# Side-chain swaps in an antibody Fv against a bacterial kinase

Target, from Bacillota hydroxymethylpyrimidine/phosphomethylpyrimidine kinase: MKTVLSIAGTDPSGGAGIQADLKAMTMNGVFAMSAVTALVVQNTTGVKEIIEMTPAFLGAQIDAVFEDIPPDAVKIGMVASCRLIKKIAERLRIYQAKTLW

Starting Fv: VH: EVQLQESGPSLVKPSQTLSLTCSVTGDLVSSGRRSWIRKFPGNKLEYMGYIDPLGETGYHPSLKSRISITRDTSKNQYYLQLNSVTTEDTATYYCARGGLDYWGQGTSVTVSS VL: DIVLTQSPATLSVTPGDSVSLSCRASQSIYEGLHWYQQKSHESPRLLIKYASERLSGIPSRFSGSGSGTDFTLSINSVETEDFGMYFCQQAGNRLTTFGGGTKLEIK

Structure prediction before any mutation:
């Protein structure tokens, strides 16, 4: 079974972010895993509030996945913070991960 | 508290099969990657292989033809089987989990006639 | 395959000395290097992850540095409990490898 890690923020409405990624991957027979970049207060009418993860906490989430079930590929969602982008790149290069743009 | 405990014979004859058990307590054997590592008399460590939560295995290339790692979720144990042993397989064998942050205490195995 | 070469093989010091242990990778592994300590009759203990990230509960006298191919574990003011074997390990590959080790012993 193919495995994929989605690195993205949440969307409680289910239309984007980690929620949409996990639904789409599961529907296609992929074992889907996640690392959350931000918690978002959101519904279909809009975004109200965001709590962004620290680089250390995001790194720890990525490490926990790779130490257990190394994904065959990684999908990176929208990440606005340069600090988080840098942490993601740092870890993926260590793990030699294949990215899905 | 998570504990890993190796068990099995301390002496095995050349050409026989070495079989070791790792008993896991305080954790589910299926909930994390499970590894076997050995330390030779010269203090060299060798990562032998793993079984992951999805049941996928990976083995050191030099051992691939004679190694098998399996698990039994009902006993909360996982196993190492190494076929056709020689004196060069004499080592201390460790079970370990995940990112190798938890190790068993190790079990000494001698291969000798 | 990535080969990790540790030097020196043996390091003899007096408690209170500061020391540096070297690990060199045969190709770049970026920051993907871990350090372990193993005392006599004990299992290996993880000290440092990703070249410089010290684990909780590890004394601050231990520190790691380096990236790419050259890595160093430093022990500032060695204590009697620090004597034993030290191993580096490459992260990132599903089948990892260890360095040959450095024995830290009392002079």
């Amino acid at each position: 079974m193919k495995t994929v890690l989605s690195i993205a923020g949440t969307d409680p409405s289910g239309g984007a972010g980690i929620q949409a990624d996990l639904k789409a991957m599961t529907m296609n027979g992929v074992f889907a895993m996640s690392a959350v970049t931000a918690l978002v207060v959101q519904n279909t009418t809009g975004v109200k509030e965001i709590i962004e993860m620290t680089p250390a906490f995001l790194g720890a989430q990525i490490d926990a996945v790779f130490e257990d079930i190394p994904p065959d590929a990684v999908k990176i969602g929208m990440v606005a913070s340069c600090r988080l982008i840098k942490k993601i790149a740092e870890r993926l290069r260590i793990y030699q991960a294949k990215t899905l743009w | 508290e998570v504990q890993l405990q190796e068990s099995g014979p301390s002496l095995v004859k050349p050409s026989q099969t070495l079989s070791l058990t790792c008993s896991v307590t305080g954790d589910l054997v299926s909930s994390g990657r499970r590894s076997w590592i050995r330390k030779f008399p010269g203090n060299k460590l060798e990562y032998m292989g793993y079984i992951d939560p999805l049941g996928e295995t990976g083995y050191h290339p030099s051992l691939k033809s004679r190694i098998s790692i399996t698990r039994d979720t009902s006993k909360n144990q996982y196993y190492l089987q190494l076929n056709s042993v020689t004196t060069e397989d004499t080592a201390t064998y460790y079970c370990a989990r995940g990112g190798l942050d938890y190790w068993g205490q190790g079990t000494s195995v001698t291969v000798s006639s | 395959d990535i080969v990790l070469t540790q030097s020196p093989a043996t390091l003899s010091v007096t408690p209170g000395d500061s020391v540096s242990l070297s690990c060199r990778a045969s190709q770049s592994i970026y920051e993907g290097l871990h350090w372990y300590q193993q005392k006599s009759h004990e299992s290996p203990r993880l000290l440092i992850k990703y070249a410089s990230e010290r684990l909780s509960g590890i004394p601050s006298r231990f520190s790691g540095s380096g990236s790419g191919t050259d890595f160093t574990l430093s022990i500032n003011s060695v204590e009697t409990e620090d004597f034993g074997m030290y191993f580096c390990q490459q992260a990132g590959n599903r089948l990892t490898t260890f360095g040959g080790g450095t024995k830290l012993e009392i002079k």

The site combined charged and nonpolar surfaces. VH Arg33, VH Pro53 and VH Leu54 covered target Phe31 and the Asp68–Pro70 stretch, while VL Arg94 paired with target Asp72. VL Tyr50 lay against the target helices bearing Asp63, Arg91, Ile94 and Tyr95.

All structures and outcomes here were computed, not measured, and real binding may differ. Numbering is sequential along each chain; binder residues carry VH or VL, and unlabelled residues belong to the target. Each mutant was built on the best design so far, and only predicted improvements were carried forward.

## Mutant 1: VH p.Arg34Trp + p.Gly55Glu + p.Gly58Gln

None of the original residues, one in CDR-H1 and two in CDR-H2, touched the target steadily. Bearing these swaps, the binder was predicted to bind less strongly.

Their replacements made no lasting contact either, while VL Asn93 shifted from Gln96 toward Phe66 and Tyr95. Altered loop shape was a possible cause, but no single swap could be blamed.

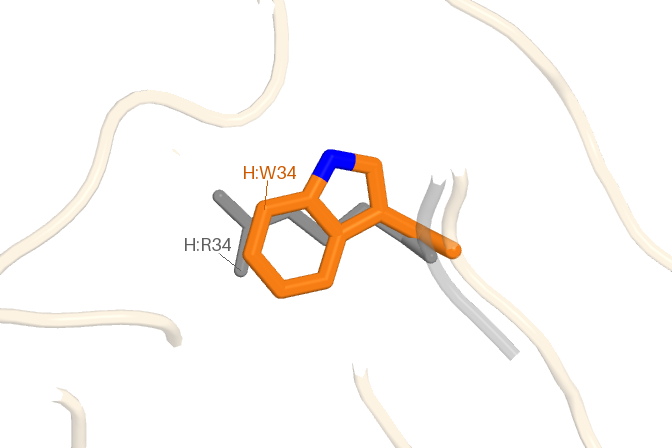
VH p.Arg34Trp, with the old side chain gray and the new one orange; target residues, blue in close-ups, are too distant to appear. These views use one predicted model apiece and draw its polar contacts as dashes; the text goes by what most predictions agree on, which may be fewer bonds.

## Mutant 2: VL p.Asn93Pro

This CDR-L3 asparagine hydrogen-bonded to Gln96. Modelled against the target, the mutant showed essentially no change in affinity.

Proline formed no steady contact, and VL Tyr50 stopped packing against Tyr95. The lost hydrogen bond was apparently worth little, as is common where water can substitute.

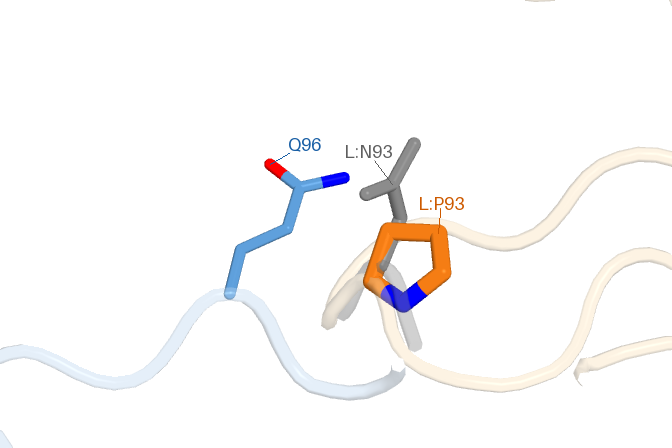
VL p.Asn93Pro beside target Gln96.

## Mutant 3: VH p.Gly58Tyr

This CDR-H2 glycine had no regular target partner. Predicted binding after the swap was on par with that of the best design so far.

The ring found no partner either, which probably explained its tolerance. VH Arg33 gained a hydrogen bond to the Glu67 backbone without evident benefit.

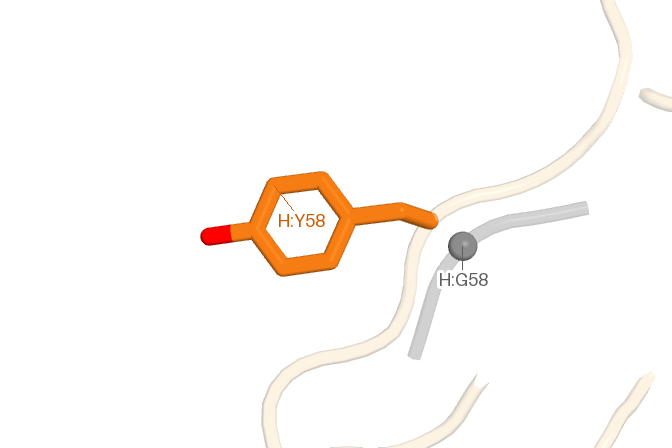
VH p.Gly58Tyr, with no target residue near enough to draw.

## Mutant 4: VH p.Ser31His + VH p.Leu54Met + VL p.Gly92Val

VH Leu54 rested against Phe31 and Ile69; VH Ser31 grazed Asp68, and VL Gly92 grazed Ile94 and Tyr95. The mutant was expected to bind more weakly than the best design so far.

Methionine kept only Ile69, histidine lost touch, and valine met Gln96. Despite new polar contacts elsewhere, the salt bridge from VL Arg94 to Asp72 disappeared. That loss and the uncovering of Phe31 may both have mattered.

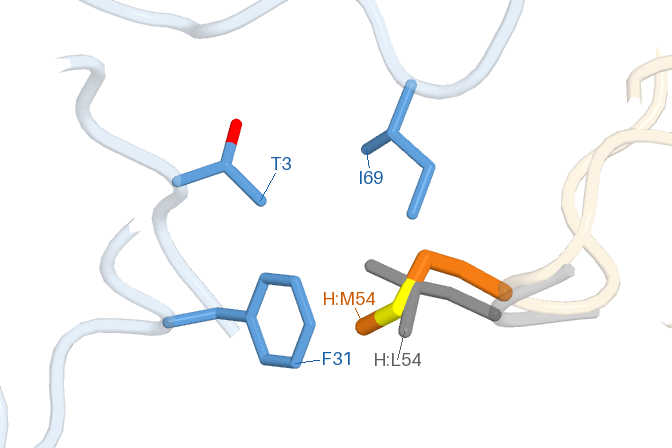
VH p.Leu54Met with target Thr3, Phe31 and Ile69.

## Mutant 5: VH p.Glu56Arg

This CDR-H2 glutamate made no persistent target contact. With arginine in its place, the binder was predicted to bind more strongly, and the swap was kept.

Arginine formed a salt bridge with Asp72 and hydrogen bonds to Thr3 and the Pro70 backbone. A long, positive hydrogen-bond donor presumably suited this oxygen-rich patch better than an acid, outweighing the lost links from VL Lys49 to Glu67 and VL Asn93 to Gln96.

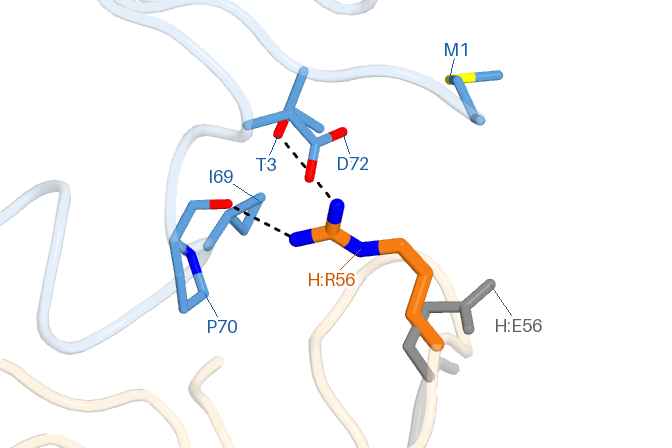
VH p.Glu56Arg with target Thr3, Pro70 and Asp72.

## Mutant 6: VH p.Arg33Ser + VH p.Arg56Gly + VL p.Ala91Val

VH Arg33 held Asp68 through packing and a backbone hydrogen bond, VH Arg56 engaged Thr3, Pro70 and Asp72, and VL Ala91 brushed Ile94. The computed result was a large loss in affinity.

Serine added hydrogen bonds to Asp68 and valine brushed Tyr95, but glycine retained none of the VH Arg56 contacts. VL Arg94 also released Asp72. Leaving that acid without either arginine was a plausible cause, although the swaps were not separated.

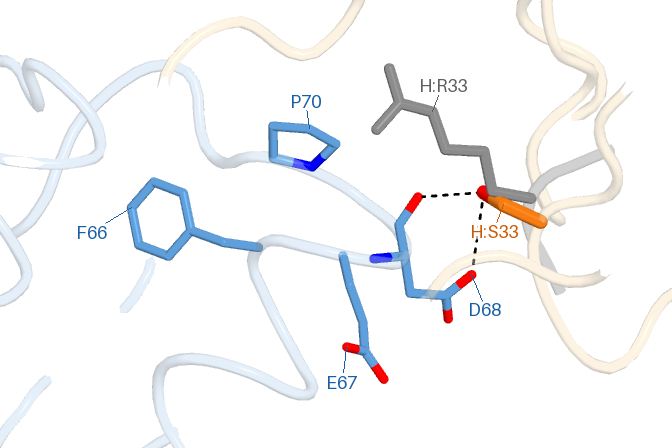
VH p.Arg33Ser with target Phe66, Glu67, Asp68 and Pro70.

## Mutant 7: VH p.Asp101Ala + VL p.Glu53Gln + VL p.Asn93Pro

VL Glu53 paired with Arg91 but lay near the like-charged Glu90. Neither VH Asp101 nor, by now, VL Asn93 had a steady target partner. Predicted binding after these swaps surpassed that of the best design so far, and all three were kept.

Glutamine only skimmed Arg91, proline skimmed Ile94 and Gln96, and alanine stayed unengaged. VH Gly32 gained a backbone hydrogen bond to Asp68, while VL Glu31 lost its salt bridge with Arg93. Shedding negative charge may have helped against this acid-rich site, but the credit belonged to the combination.

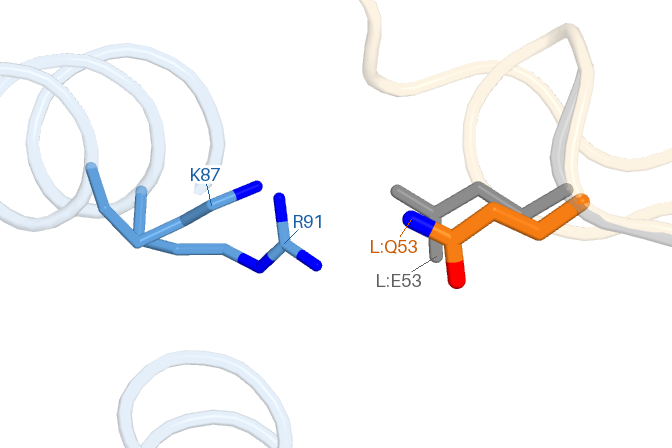
VL p.Glu53Gln with target Lys87 and Arg91.

## Mutant 8: VH p.Gly55Ala

This CDR-H2 glycine lacked a stable target contact. The mutant was expected to bind about as well as the best design so far.

Alanine also stayed clear, suggesting room for a methyl group but nothing for it to grip. VL Tyr50 lost its packing against Arg91 at no apparent cost.

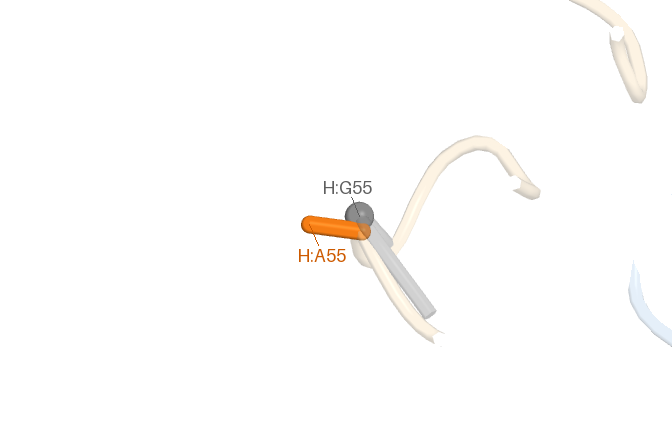
VH p.Gly55Ala, with no target residue within drawing range.

## Mutant 9: VH p.Gly32Phe

This CDR-H1 glycine hydrogen-bonded to Asp68 through its backbone. Bearing phenylalanine, the binder was predicted to bind less strongly.

Only a glancing contact with Asp68 remained. The bulky ring probably prevented the close backbone approach that glycine allowed.

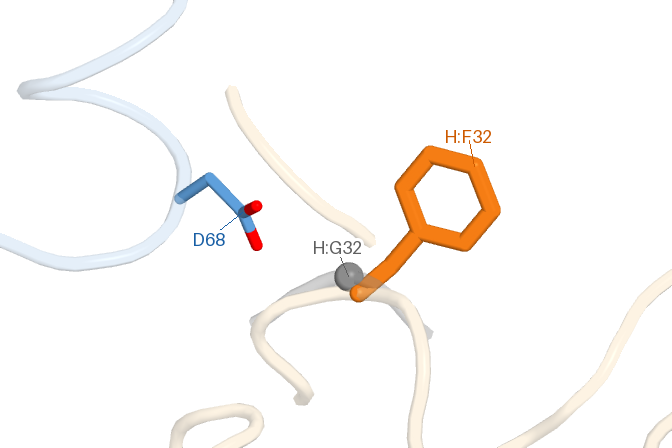
VH p.Gly32Phe beside target Asp68.

## Mutant 10: VH p.Leu54Met

The leucine lying against Phe31 and Ile69 was now swapped alone. Modelled against the target, the mutant lost affinity.

Methionine kept both partners and reached Met1, while VL Tyr50 slipped off Arg91. The flexible, unbranched chain may have fitted less snugly than leucine or cost more to immobilize.

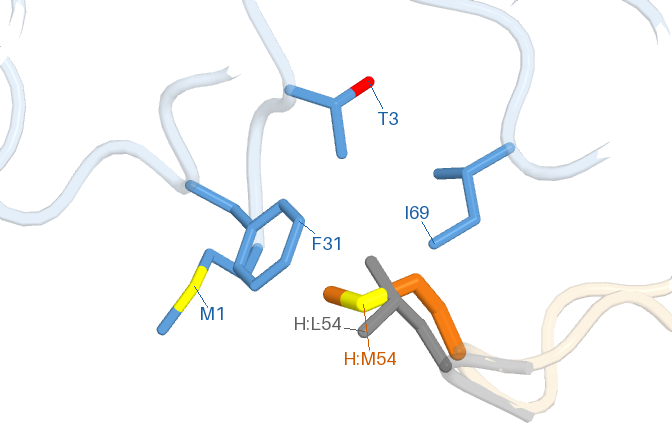
VH p.Leu54Met with target Met1, Thr3, Phe31 and Ile69.

## Mutant 11: VH p.Leu54Tyr

Tyrosine replaced the same leucine beside Phe31 and Ile69. Predicted binding after the swap was far worse than that of the best design so far.

The ring touched both residues and Met1, so the contacts alone did not explain the drop. Its bulk, flat shape or polar hydroxyl might have suited the patch poorly.

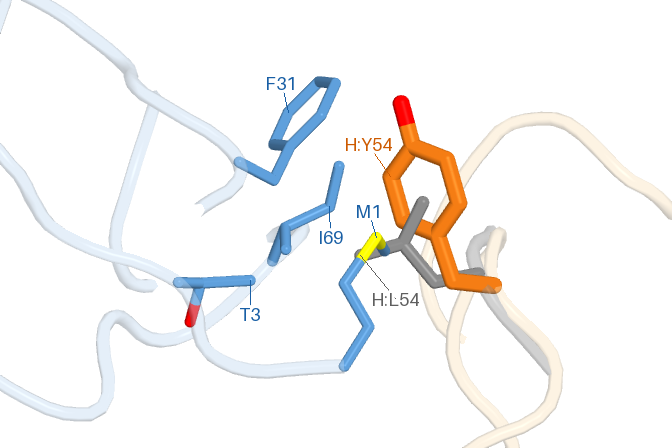
VH p.Leu54Tyr with target Met1, Thr3, Phe31 and Ile69.

## Mutant 12: VL p.Ala91Phe

This CDR-L3 alanine just reached Tyr95. The mutant was expected to bind more weakly than the best design so far.

Phenylalanine pressed against Ile94 and Tyr95, but VL Arg94 lost its Pro70 packing and its hydrogen bond to the Pro71 backbone. Accommodating the ring probably displaced a more useful part of the loop.

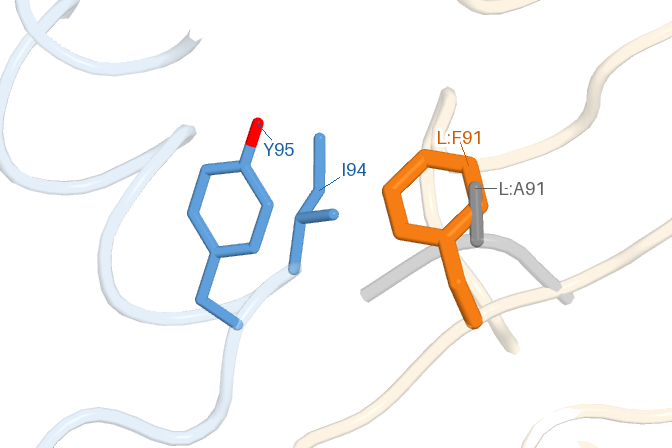
VL p.Ala91Phe with target Ile94 and Tyr95.

## Mutant 13: VH p.Leu54Phe

The leucine contacting Phe31 and Ile69 gave way to a ring without a hydroxyl. Bearing this swap, the binder was predicted to bind far less strongly.

Phenylalanine touched Met1, Thr3, Phe31 and Ile69. Since both aromatics fared badly, size or shape was a likelier problem than polarity. Touching more of the target did not imply a better fit.

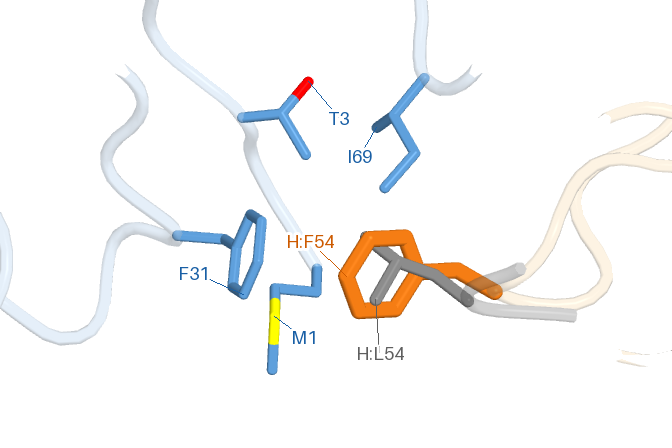
VH p.Leu54Phe with target Met1, Thr3, Phe31 and Ile69.

## Mutant 14: VH p.Arg56Leu + VL p.Tyr50Gln + VL p.Gln90Asn

VH Arg56 engaged Thr3, Pro70 and Asp72, and VL Gln90 grazed Gln96. VL Tyr50 hydrogen-bonded to Asp63 and Tyr95, lying against these, Arg91 and Ile94. The computed result was a loss in affinity.

Leucine merely brushed Met1, glutamine kept only the Tyr95 hydrogen bond, and asparagine had no steady partner. VH Gly32 also released Asp68. Losing charge pairing and aromatic packing probably both contributed, in unknown proportions.

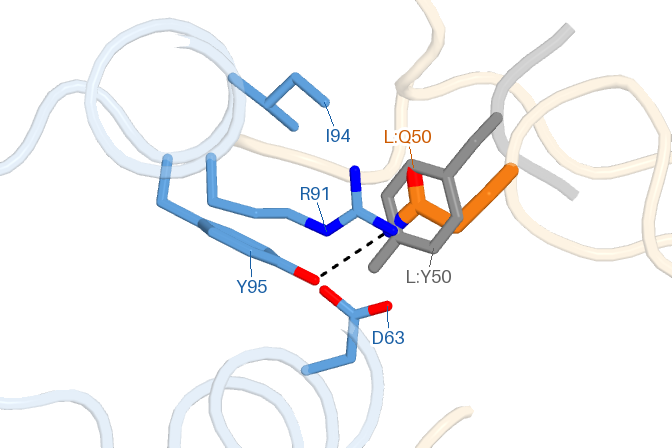
VL p.Tyr50Gln with target Asp63, Arg91, Ile94 and Tyr95.

## Mutant 15: VH p.Gly58Gln

This glycine still made no sustained target contact. Predicted binding after the swap was better than that of the best design so far, and it was kept.

Glutamine made no sustained contact either, leaving the gain unexplained; it may have steadied CDR-H2 in a way tyrosine had not in the earlier background. Its presence in mutant 1 showed that a losing combination can include a swap that helps in another setting.

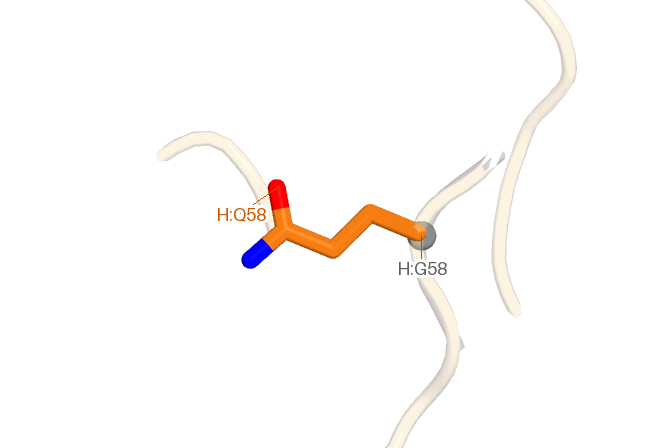
VH p.Gly58Gln, with no target residue close enough to show.

## Mutant 16: VL p.Tyr50Pro

This CDR-L2 tyrosine hydrogen-bonded to Asp63 and Tyr95 and leaned against Asp63 and Ile94. The mutant was expected to bind more weakly than the best design so far.

Proline preserved none of these contacts, and VL Arg94 let go of Pro70 and Pro71. Gains elsewhere, including a salt bridge from VL Glu31 to Lys87, apparently could not replace the aromatic ring and its hydroxyl.

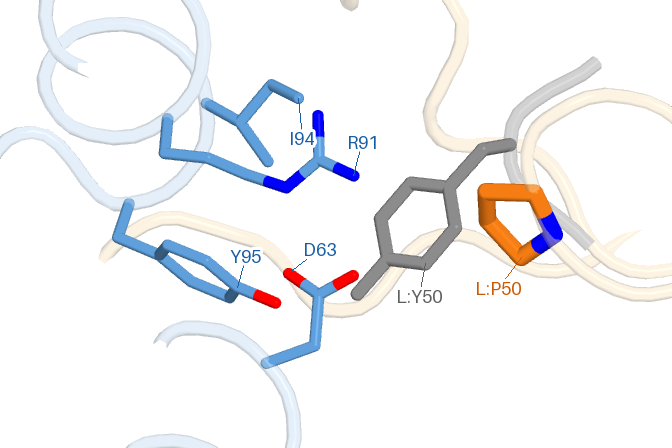
VL p.Tyr50Pro with target Asp63, Arg91, Ile94 and Tyr95.

## The final design and what the target favored

Mutant 15 was the best overall, with far better predicted binding than the start. It carried VH p.Glu56Arg + p.Gly58Gln + p.Asp101Ala and VL p.Glu53Gln + p.Asn93Pro.

Final Fv: VH: EVQLQESGPSLVKPSQTLSLTCSVTGDLVSSGRRSWIRKFPGNKLEYMGYIDPLGRTQYHPSLKSRISITRDTSKNQYYLQLNSVTTEDTATYYCARGGLAYWGQGTSVTVSS VL: DIVLTQSPATLSVTPGDSVSLSCRASQSIYEGLHWYQQKSHESPRLLIKYASQRLSGIPSRFSGSGSGTDFTLSINSVETEDFGMYFCQQAGPRLTTFGGGTKLEIK

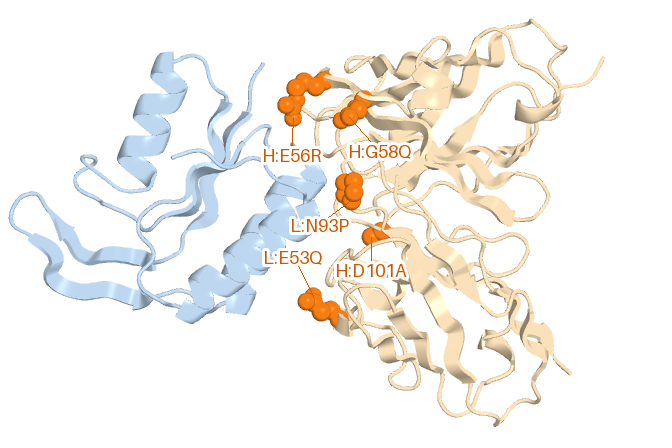
The final complex, with the target pale blue, the binder pale orange and side chains differing from the start as orange spheres.

The predictions favored arginines at VH 56 and VL 94 to engage Asp72 and the nearby backbone, a compact leucine at VH 54 against Phe31 and Ile69, and tyrosine at VL 50 to link Asp63, Ile94 and Tyr95. Glycine at VH 32 suited the approach to Asp68, supported by VH Arg33 and VH Pro53. Glutamine at VH 58 was also favored, seemingly indirectly.

They disfavored an acid at VH 56, methionine and especially aromatic rings at VH 54, proline at VL 50, and bulky phenylalanine at VH 32 or VL 91. In these models, matching charge and shape counted for more than adding contacts.